# Designing a minibinder for UPF0122 protein GX816_03985

The target is UPF0122 protein GX816_03985 from Erysipelotrichia.

Target sequence: MKDNLALTKKYSELLDYYGSLLTISQKQIMSDYYLLDLSLSEISDNLKISRSAVLDTIRKASSKLESFETKMRLIEHFKSSKEKHDGMALSAIKELEGKVKNGI

Starting binder: GEEDEEERRQLRKARRILLAVINYLVRKIENASRRMERIRRSGGDEELYRQLREFRKFLEDEKENARGKFGDVLEDLAEAEED

Predicted structure:
């Protein structure tokens, strides 16, 4: 059972911005676990790999997502910028955020 | 090994995204500048001119921020390629 809503929200957001920087396999497993709320056992069964391999992938991908935000700080920047601006600036921030999320 | 090569691939993807962000901002700055010039020539809406000037400054600040992040990624990529 996943008990930490804050953690799910954190990695869902990281996947939105940085998921395209992961390998296809890493992104699939992270999405299954955090976005679709599948258990380690369900993911293991679906992909025909061990639970420990699924868990290892989640840990490594989570670390990479955190590292991308530490290095680039795009999520923090967009949140702060949207709070501080209106009008044309806010529209440009939202457009740019959308392009980042789509993995330009 | 394979883990190192994957890290390099991910850093190259980050570089591409940040360059695209910078290029987007350059285009928006150029457009704002052209709009300001048209208003200056026509003697038009002074308030819109001021808004565009502030918008362009915001875009320049955004570009500087993105260029900083781009530089950080280039440093990480250079270190990964040394190994």
């Amino acid at each position: 059972m996943k008990d930490n809503l804050a953690l799910t929200k954190k990695y869902s957001e990281l996947l939105d911005y940085y998921g395209s920087l992961l390998t296809i396999s890493q992104k699939q497993i992270m999405s299954d676990y955090y976005l679709l709320d599948l258990s380690l056992s369900e993911i293991s069964d679906n992909l025909k790999i061990s639970r420990s391999a699924v868990l290892d992938t989640i840990r490594k991908a989570s670390s990479k997502l955190e590292s991308f935000e530490t290095k680039m700080r795009l999520i923090e920047h967009f949140k702060s910028s949207k709070e501080k601006h209106d009008g044309m600036a806010l529209s440009a921030i939202k457009e740019l955020e959308g392009k980042v999320k789509n993995g330009i | 090994g394979e883990e190192d090569e994957e890290e390099r691939r991910q850093l190259r993807k980050a570089r591409r995204i940040l360059l695209a962000v910078i290029n987007y901002l350059v285009r928006k700055i150029e457009n704002a500048s052209r709009r300001m010039e048209r208003i200056r020539r026509s003697g038009g809406d002074e308030e819109l001119y001021r808004q565009l000037r502030e918008f362009r400054k915001f875009l320049e600040d955004e570009k500087e921020n993105a260029r900083g992040k781009f530089g950080d990624v280039l440093e990480d990529l250079a270190e990964a390629e040394e190994d």

All structures and binding effects described here are predicted by computation, not measured.

## Q10L, L18T, A20M

Q: What do Q10L, L18T and A20M do to the starting binder?

A: The score is essentially unchanged, so the parent sequence stays. In the binder's first helix, L10 keeps target F68 but cannot make glutamine's hydrogen bond to the target's L21 backbone. T18 loses target M72, while M20 trades target I104 for K99, V100 and G103. Gains and losses may cancel.

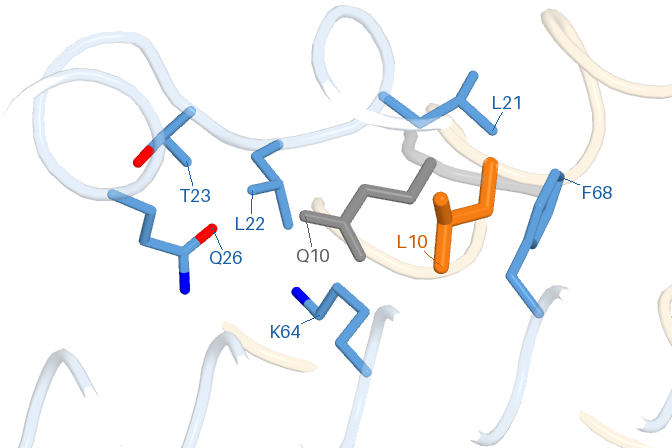
Q10L near target L21, K64 and F68, with the old side chain gray, the new one orange and target residues blue. In every panel, a dashed line is a polar contact in that particular model; some don't hold up in repeat predictions, and the text doesn't count them.

## E6D, R9I, N65W

Q: How does the binder fare with E6D, R9I and N65W?

A: This variant is superior by the score and becomes the parent sequence. In the second helix, N65 only grazes target H77, whereas tryptophan's broad ring rests against both L74 and H77. D6 and I9 make little or no contact, so the added packing is a plausible cause, though no mutation is tested alone.

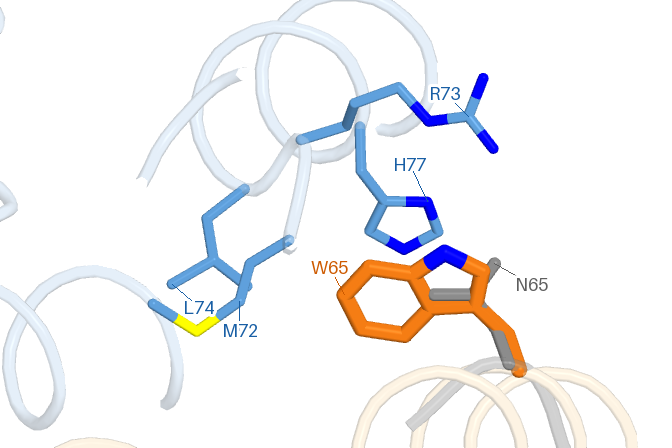
N65W beside target R73, L74 and H77.

## Q10E, K13T, Y24K

Q: What follows from Q10E, K13T and Y24K?

A: The variant scores about level and is set aside. E10 forms a salt bridge with target K64 but gives up glutamine's hydrogen bonds, and T13 keeps target L21. K24 lies along target E95, L96 and K99 as tyrosine does, pairing its charge with E95. The new salt bridges may merely replace the lost hydrogen bonds.

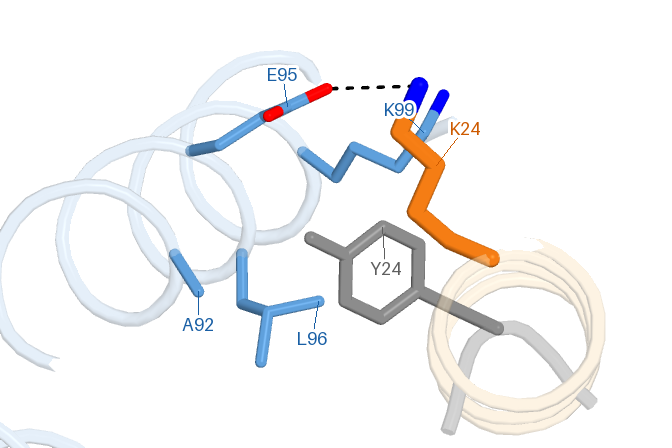
Y24K with target E95, L96 and K99.

## K13Q

Q: What happens with K13Q alone?

A: It is far superior by the score and is carried forward. Binder position 13 moves from target L21 to F68. Nearby, binder Q10 gains a hydrogen bond to target S67, and binder L11 and A14 meet target K71, although binder D76 loses its salt bridge there. A shorter, neutral side chain may let the first helix settle against this lysine-rich surface.

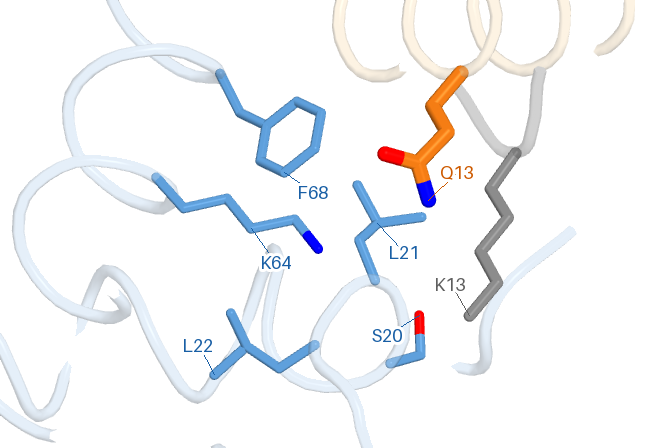
K13Q near target L21, K64 and F68.

## A14K, A20N, R27L

Q: Where do A14K, A20N and R27L leave the design?

A: They leave it inferior by the score, and the parent sequence stands. K14 reaches target S67 and F68 as binder Q10 loses both, and the salt bridge from binder E7 to target K71 disappears. N20 adds a hydrogen bond to the target's I104 backbone, and L27 has no steady partner. Lysine may displace useful contacts while bringing like charge near K71.

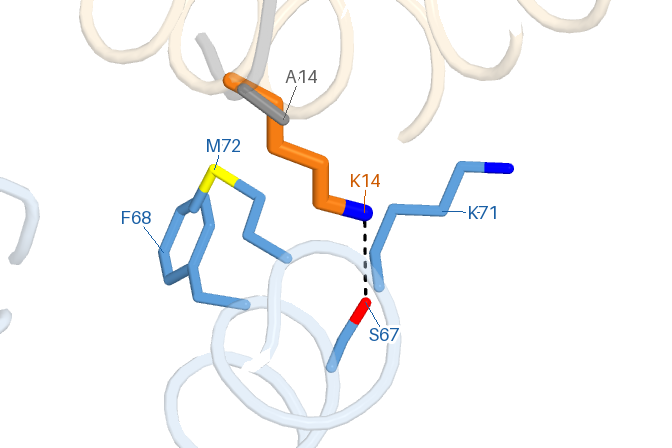
A14K among target S67, F68, K71 and M72.

## Q13H, Y24F, L59R

Q: What is the effect of Q13H, Y24F and L59R?

A: The variant is far inferior by the score and is dropped. In the parent sequence, Q13 meets target F68, Y24 hydrogen-bonds to target A92 and E95, and L59 brushes A92. The variant cannot be placed reliably on the target, so contacts cannot identify the cause.

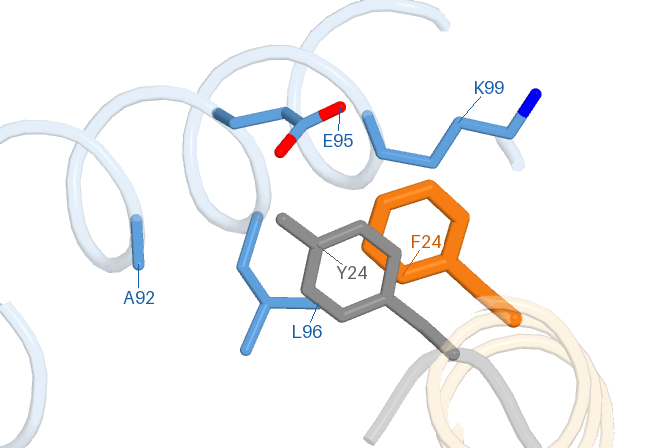
Y24F with target A92, E95, L96 and K99.

## L11M

Q: How does L11M compare with the parent sequence?

A: By the score it is far inferior, so leucine stays. L11 lies against target K71, but M11 finds no steady partner. Binder E7 and A14 also lose K71, and binder Q13 loses target F68. Both side chains are hydrophobic, which suggests that leucine's particular shape helps seat this stretch of helix.

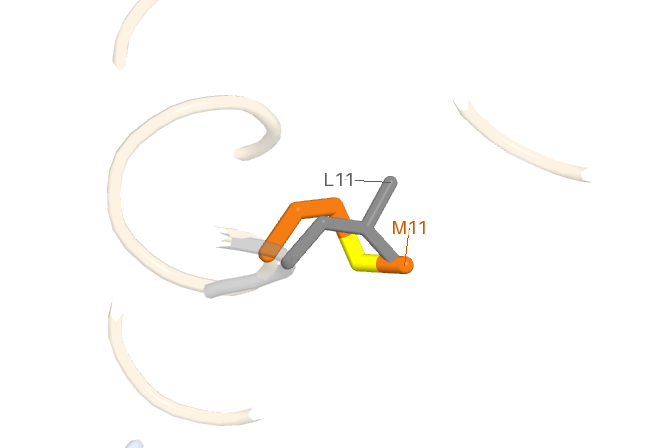
L11M, with the old binder laid onto the new pose and no target residue close enough to draw.

## Y24F

Q: What does Y24F do by itself?

A: The score holds about steady, and the parent sequence is retained. Removing the hydroxyl costs the hydrogen bonds to target E95 and the A92 backbone, but the ring still covers E95, L96 and K99. Those bonds appear dispensable, which points toward Q13H or L59R in the earlier combination.

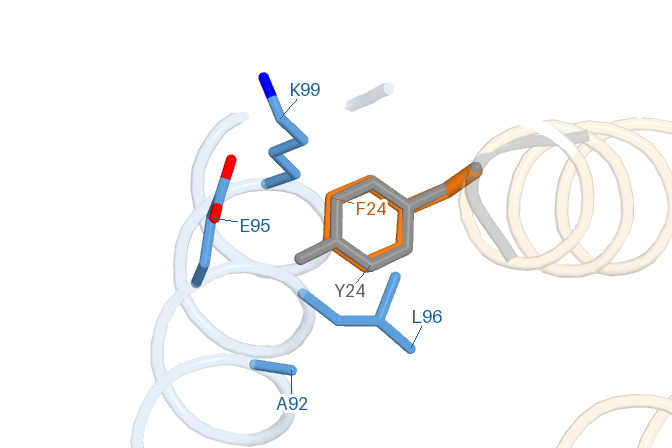
Y24F beside target A92, E95, L96 and K99.

## V21W, Y24R, E62P

Q: What comes of V21W, Y24R and E62P?

A: The result is far inferior by the score and is discarded. No dependable binding arrangement is predicted, so explanations are tentative. Tryptophan may crowd target L96, where valine fits, and proline may disrupt the second helix while removing E62's hydrogen bond to target H77. Arginine's effect beside target E95 and K99 is unresolved.

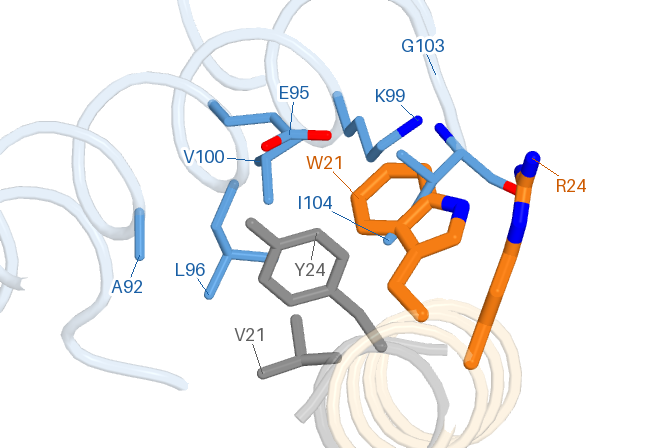
V21W and Y24R, laid onto the earlier design's pose, near target E95, L96, K99 and V100.

## E2I, L11I, L52F

Q: How does the design respond to E2I, L11I and L52F?

A: It becomes far inferior by the score, so none is kept. I2 loses only a glancing contact with target K60, and F52 meets target M88 as leucine does. I11 loses target K71, as do binder E7 and A14. The resemblance to L11M suggests that even leucine's isomer fits poorly here.

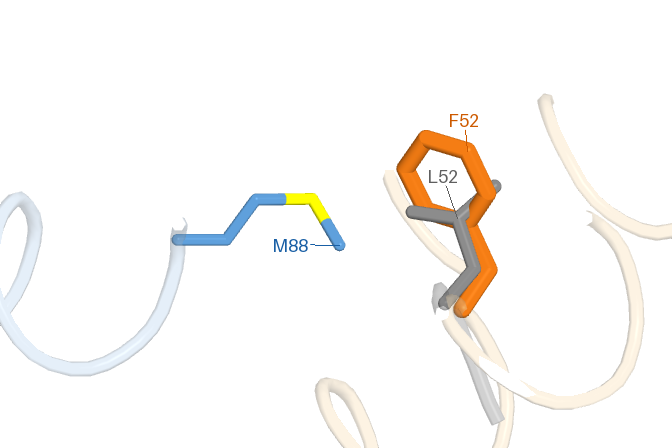
L52F beside target M88.

## Y24H

Q: What difference does Y24H make?

A: Little by the score, and the parent sequence remains. Histidine lacks tyrosine's hydrogen bonds here but still rests on target E95, L96 and K99. As with phenylalanine, covering this patch seems sufficient.

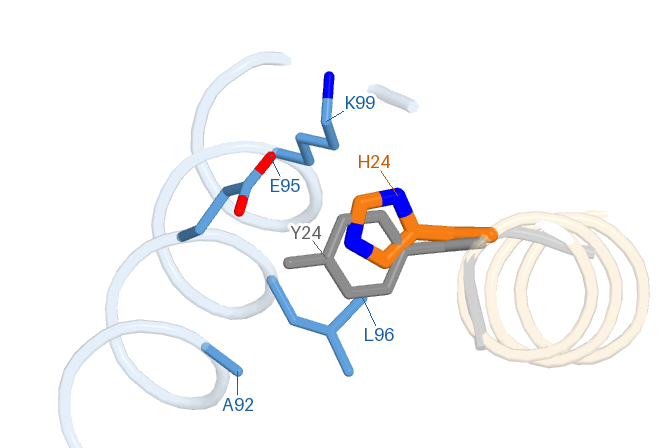
Y24H with target E95, L96 and K99.

## L11F, A20E, L52M

Q: What do L11F, A20E and L52M yield?

A: They yield a variant far inferior by the score, which is not adopted. E20 keeps target I104 and M52 keeps target M88, but F11 loses target K71. Binder E7, Q10 and Q13 lose target K71, S67 and F68 respectively. Replacing L11 is again a likely cause, though not isolated.

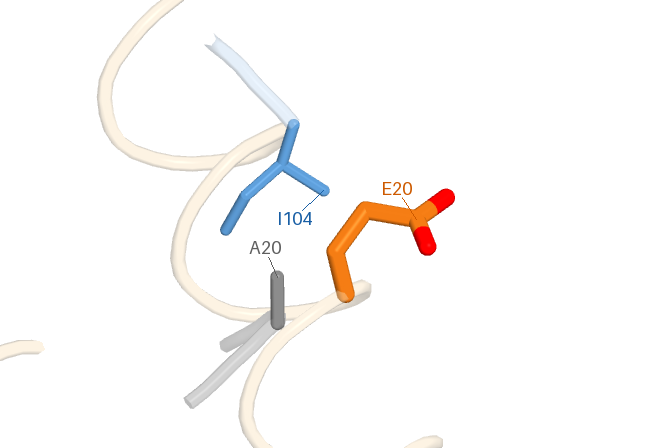
A20E next to target I104.

## L11A, L52Y, W65F

Q: How do L11A, L52Y and W65F perform together?

A: The combination is far inferior by the score and is dropped. A11 no longer reaches target K71, while Y52 keeps target M88. The smaller F65 ring holds target L74 and H77 but loses R73. The binder shifts, and the same three contacts from its E7, Q10 and Q13 vanish, consistent with a need for L11.

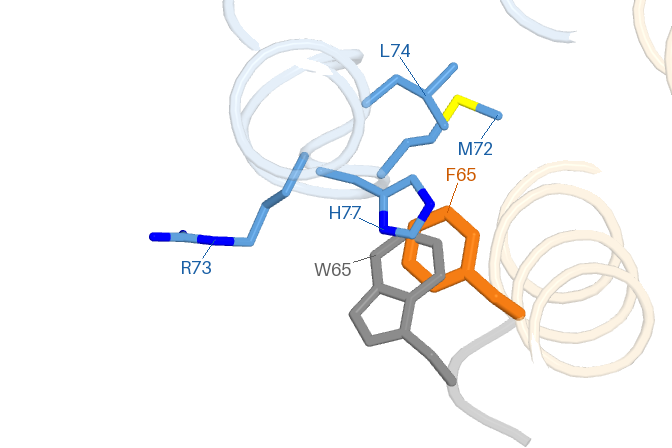
W65F beside target R73, L74 and H77.

## E2K, Q51Y, L52S

Q: What results from E2K, Q51Y and L52S?

A: The score is comparable, leaving the parent sequence in place. K2 has no steady partner. The small S52 loses target M88, but Y51 now leans on that methionine, which glutamine only skims. One neighbour may compensate for the other.

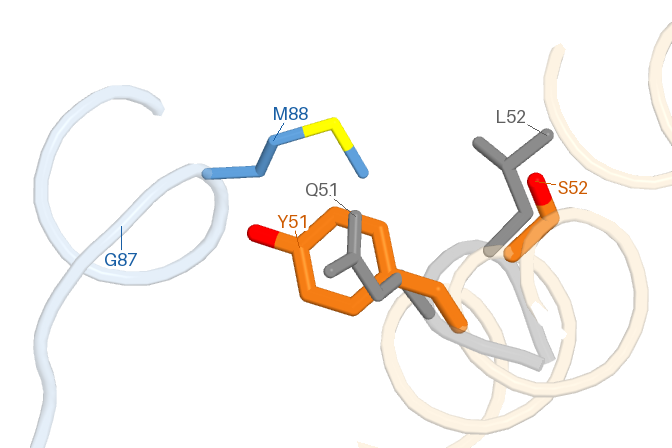
Q51Y and L52S near target G87 and M88.

## L11W, A20V, K69A

Q: How does a variant with L11W, A20V and K69A rank?

A: It is far inferior by the score and is set aside. W11 spreads across target F68, K71 and M72, yet binder E7, Q10 and Q13 again lose their partners K71, S67 and F68. V20 keeps target I104, and A69 removes both packing and likely repulsion at target R73. Extra contact at position 11 seems no substitute for leucine's fit.

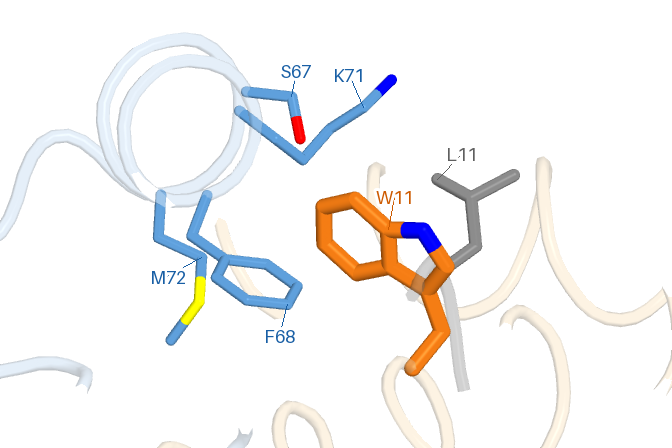
L11W among target F68, K71 and M72.

## E7D, A14L, L25V

Q: What changes with E7D, A14L and L25V?

A: The design turns out far inferior by the score, so the parent sequence stays. The shorter D7 loses the salt bridge to target K71, L14 trades K71 for target L21 while keeping M72, and V25 gains packing on target L96. Binder Q10, L11 and Q13 lose contacts too. Aspartate's short reach or leucine's branched bulk may unsettle the helix.

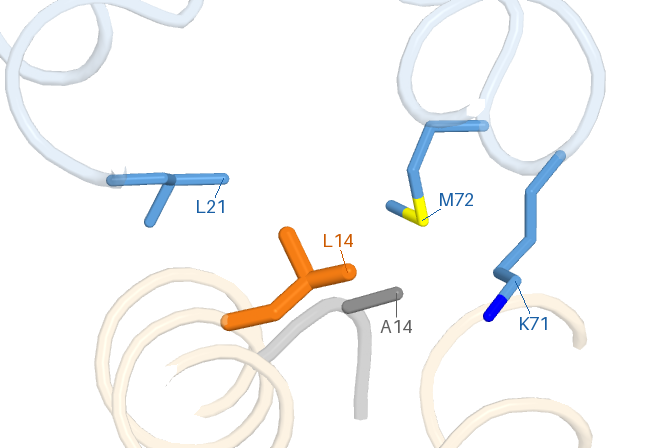
A14L near target L21, K71 and M72.

## A14M, I17V, Y24F

Q: What is the outcome of A14M, I17V and Y24F?

A: This variant is superior by the score and becomes the parent sequence. M14 adds target F68 to alanine's K71 and M72, V17 keeps target L21 and M72, and F24 keeps its packing. Since Y24F alone is neutral, A14M or I17V probably helps, perhaps because flexible, uncharged methionine fits where lysine and leucine may not.

Binder D76 regains its salt bridge to target K71, while binder E7 and L11 lose K71 and Q10 loses target S67. Those contacts are therefore not essential, and they cannot fully explain the earlier declines.

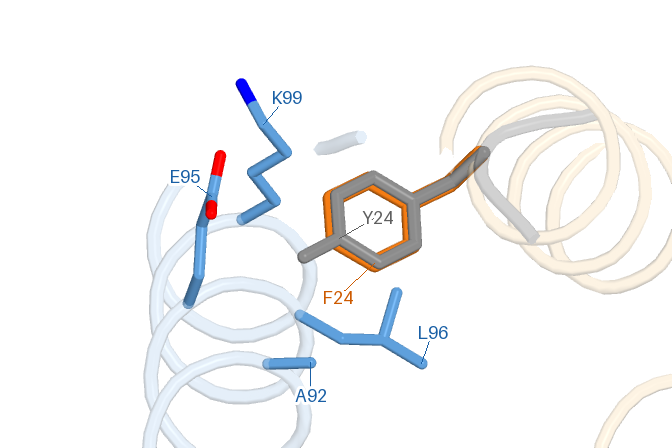
Y24F alongside target E95, L96 and K99.

## The resulting design

The best design carries E6D, R9I, K13Q, A14M, I17V, Y24F and N65W. It is far superior to the start by the score, and its interface is predicted with confidence.

Final binder: GEEDEDERIQLRQMRRVLLAVINFLVRKIENASRRMERIRRSGGDEELYRQLREFRKFLEDEKEWARGKFGDVLEDLAEAEED

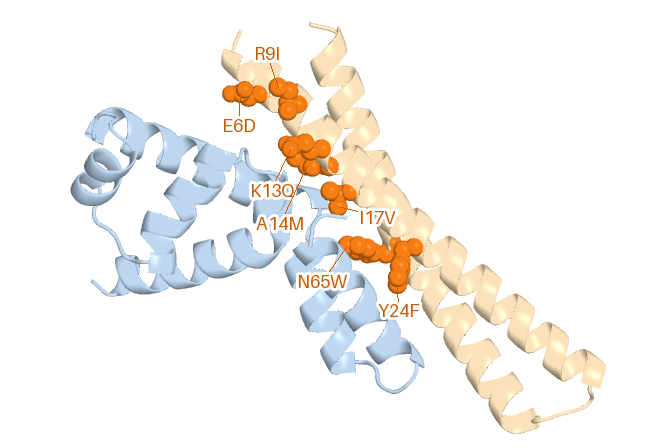
The final complex, with the target pale blue, the binder pale orange and side chains that differ from the start as orange spheres.

## What this target wants

In the binder's first helix, the predictions favor neutral glutamine over lysine at position 13, the clearest single gain. They favor hydrophobic M14, V17 and L18 around target L21, F68 and M72, with V21 against target L96. Position 24 covers target E95, L96 and K99 and accepts tyrosine, phenylalanine or histidine.

In the second helix, they favor W65 against target L74 and H77, though its benefit is not isolated. Binder F55 and F58, never varied, cover the target from H85 to I93, and a sizeable hydrophobic side chain at 51 or 52 meets target M88. Binder E62 hydrogen-bonds to target H77, while binder K28 and D76 pair with target E95 and K71.

Above all, the predictions argue against replacing binder L11: every variant that does so is far inferior, even though L11 makes no steady target contact in the final model. On weaker evidence from combined mutations, they also discourage lysine or leucine at 14, aspartate at 7, histidine at 13, tryptophan at 21, arginine at 59 and proline at 62.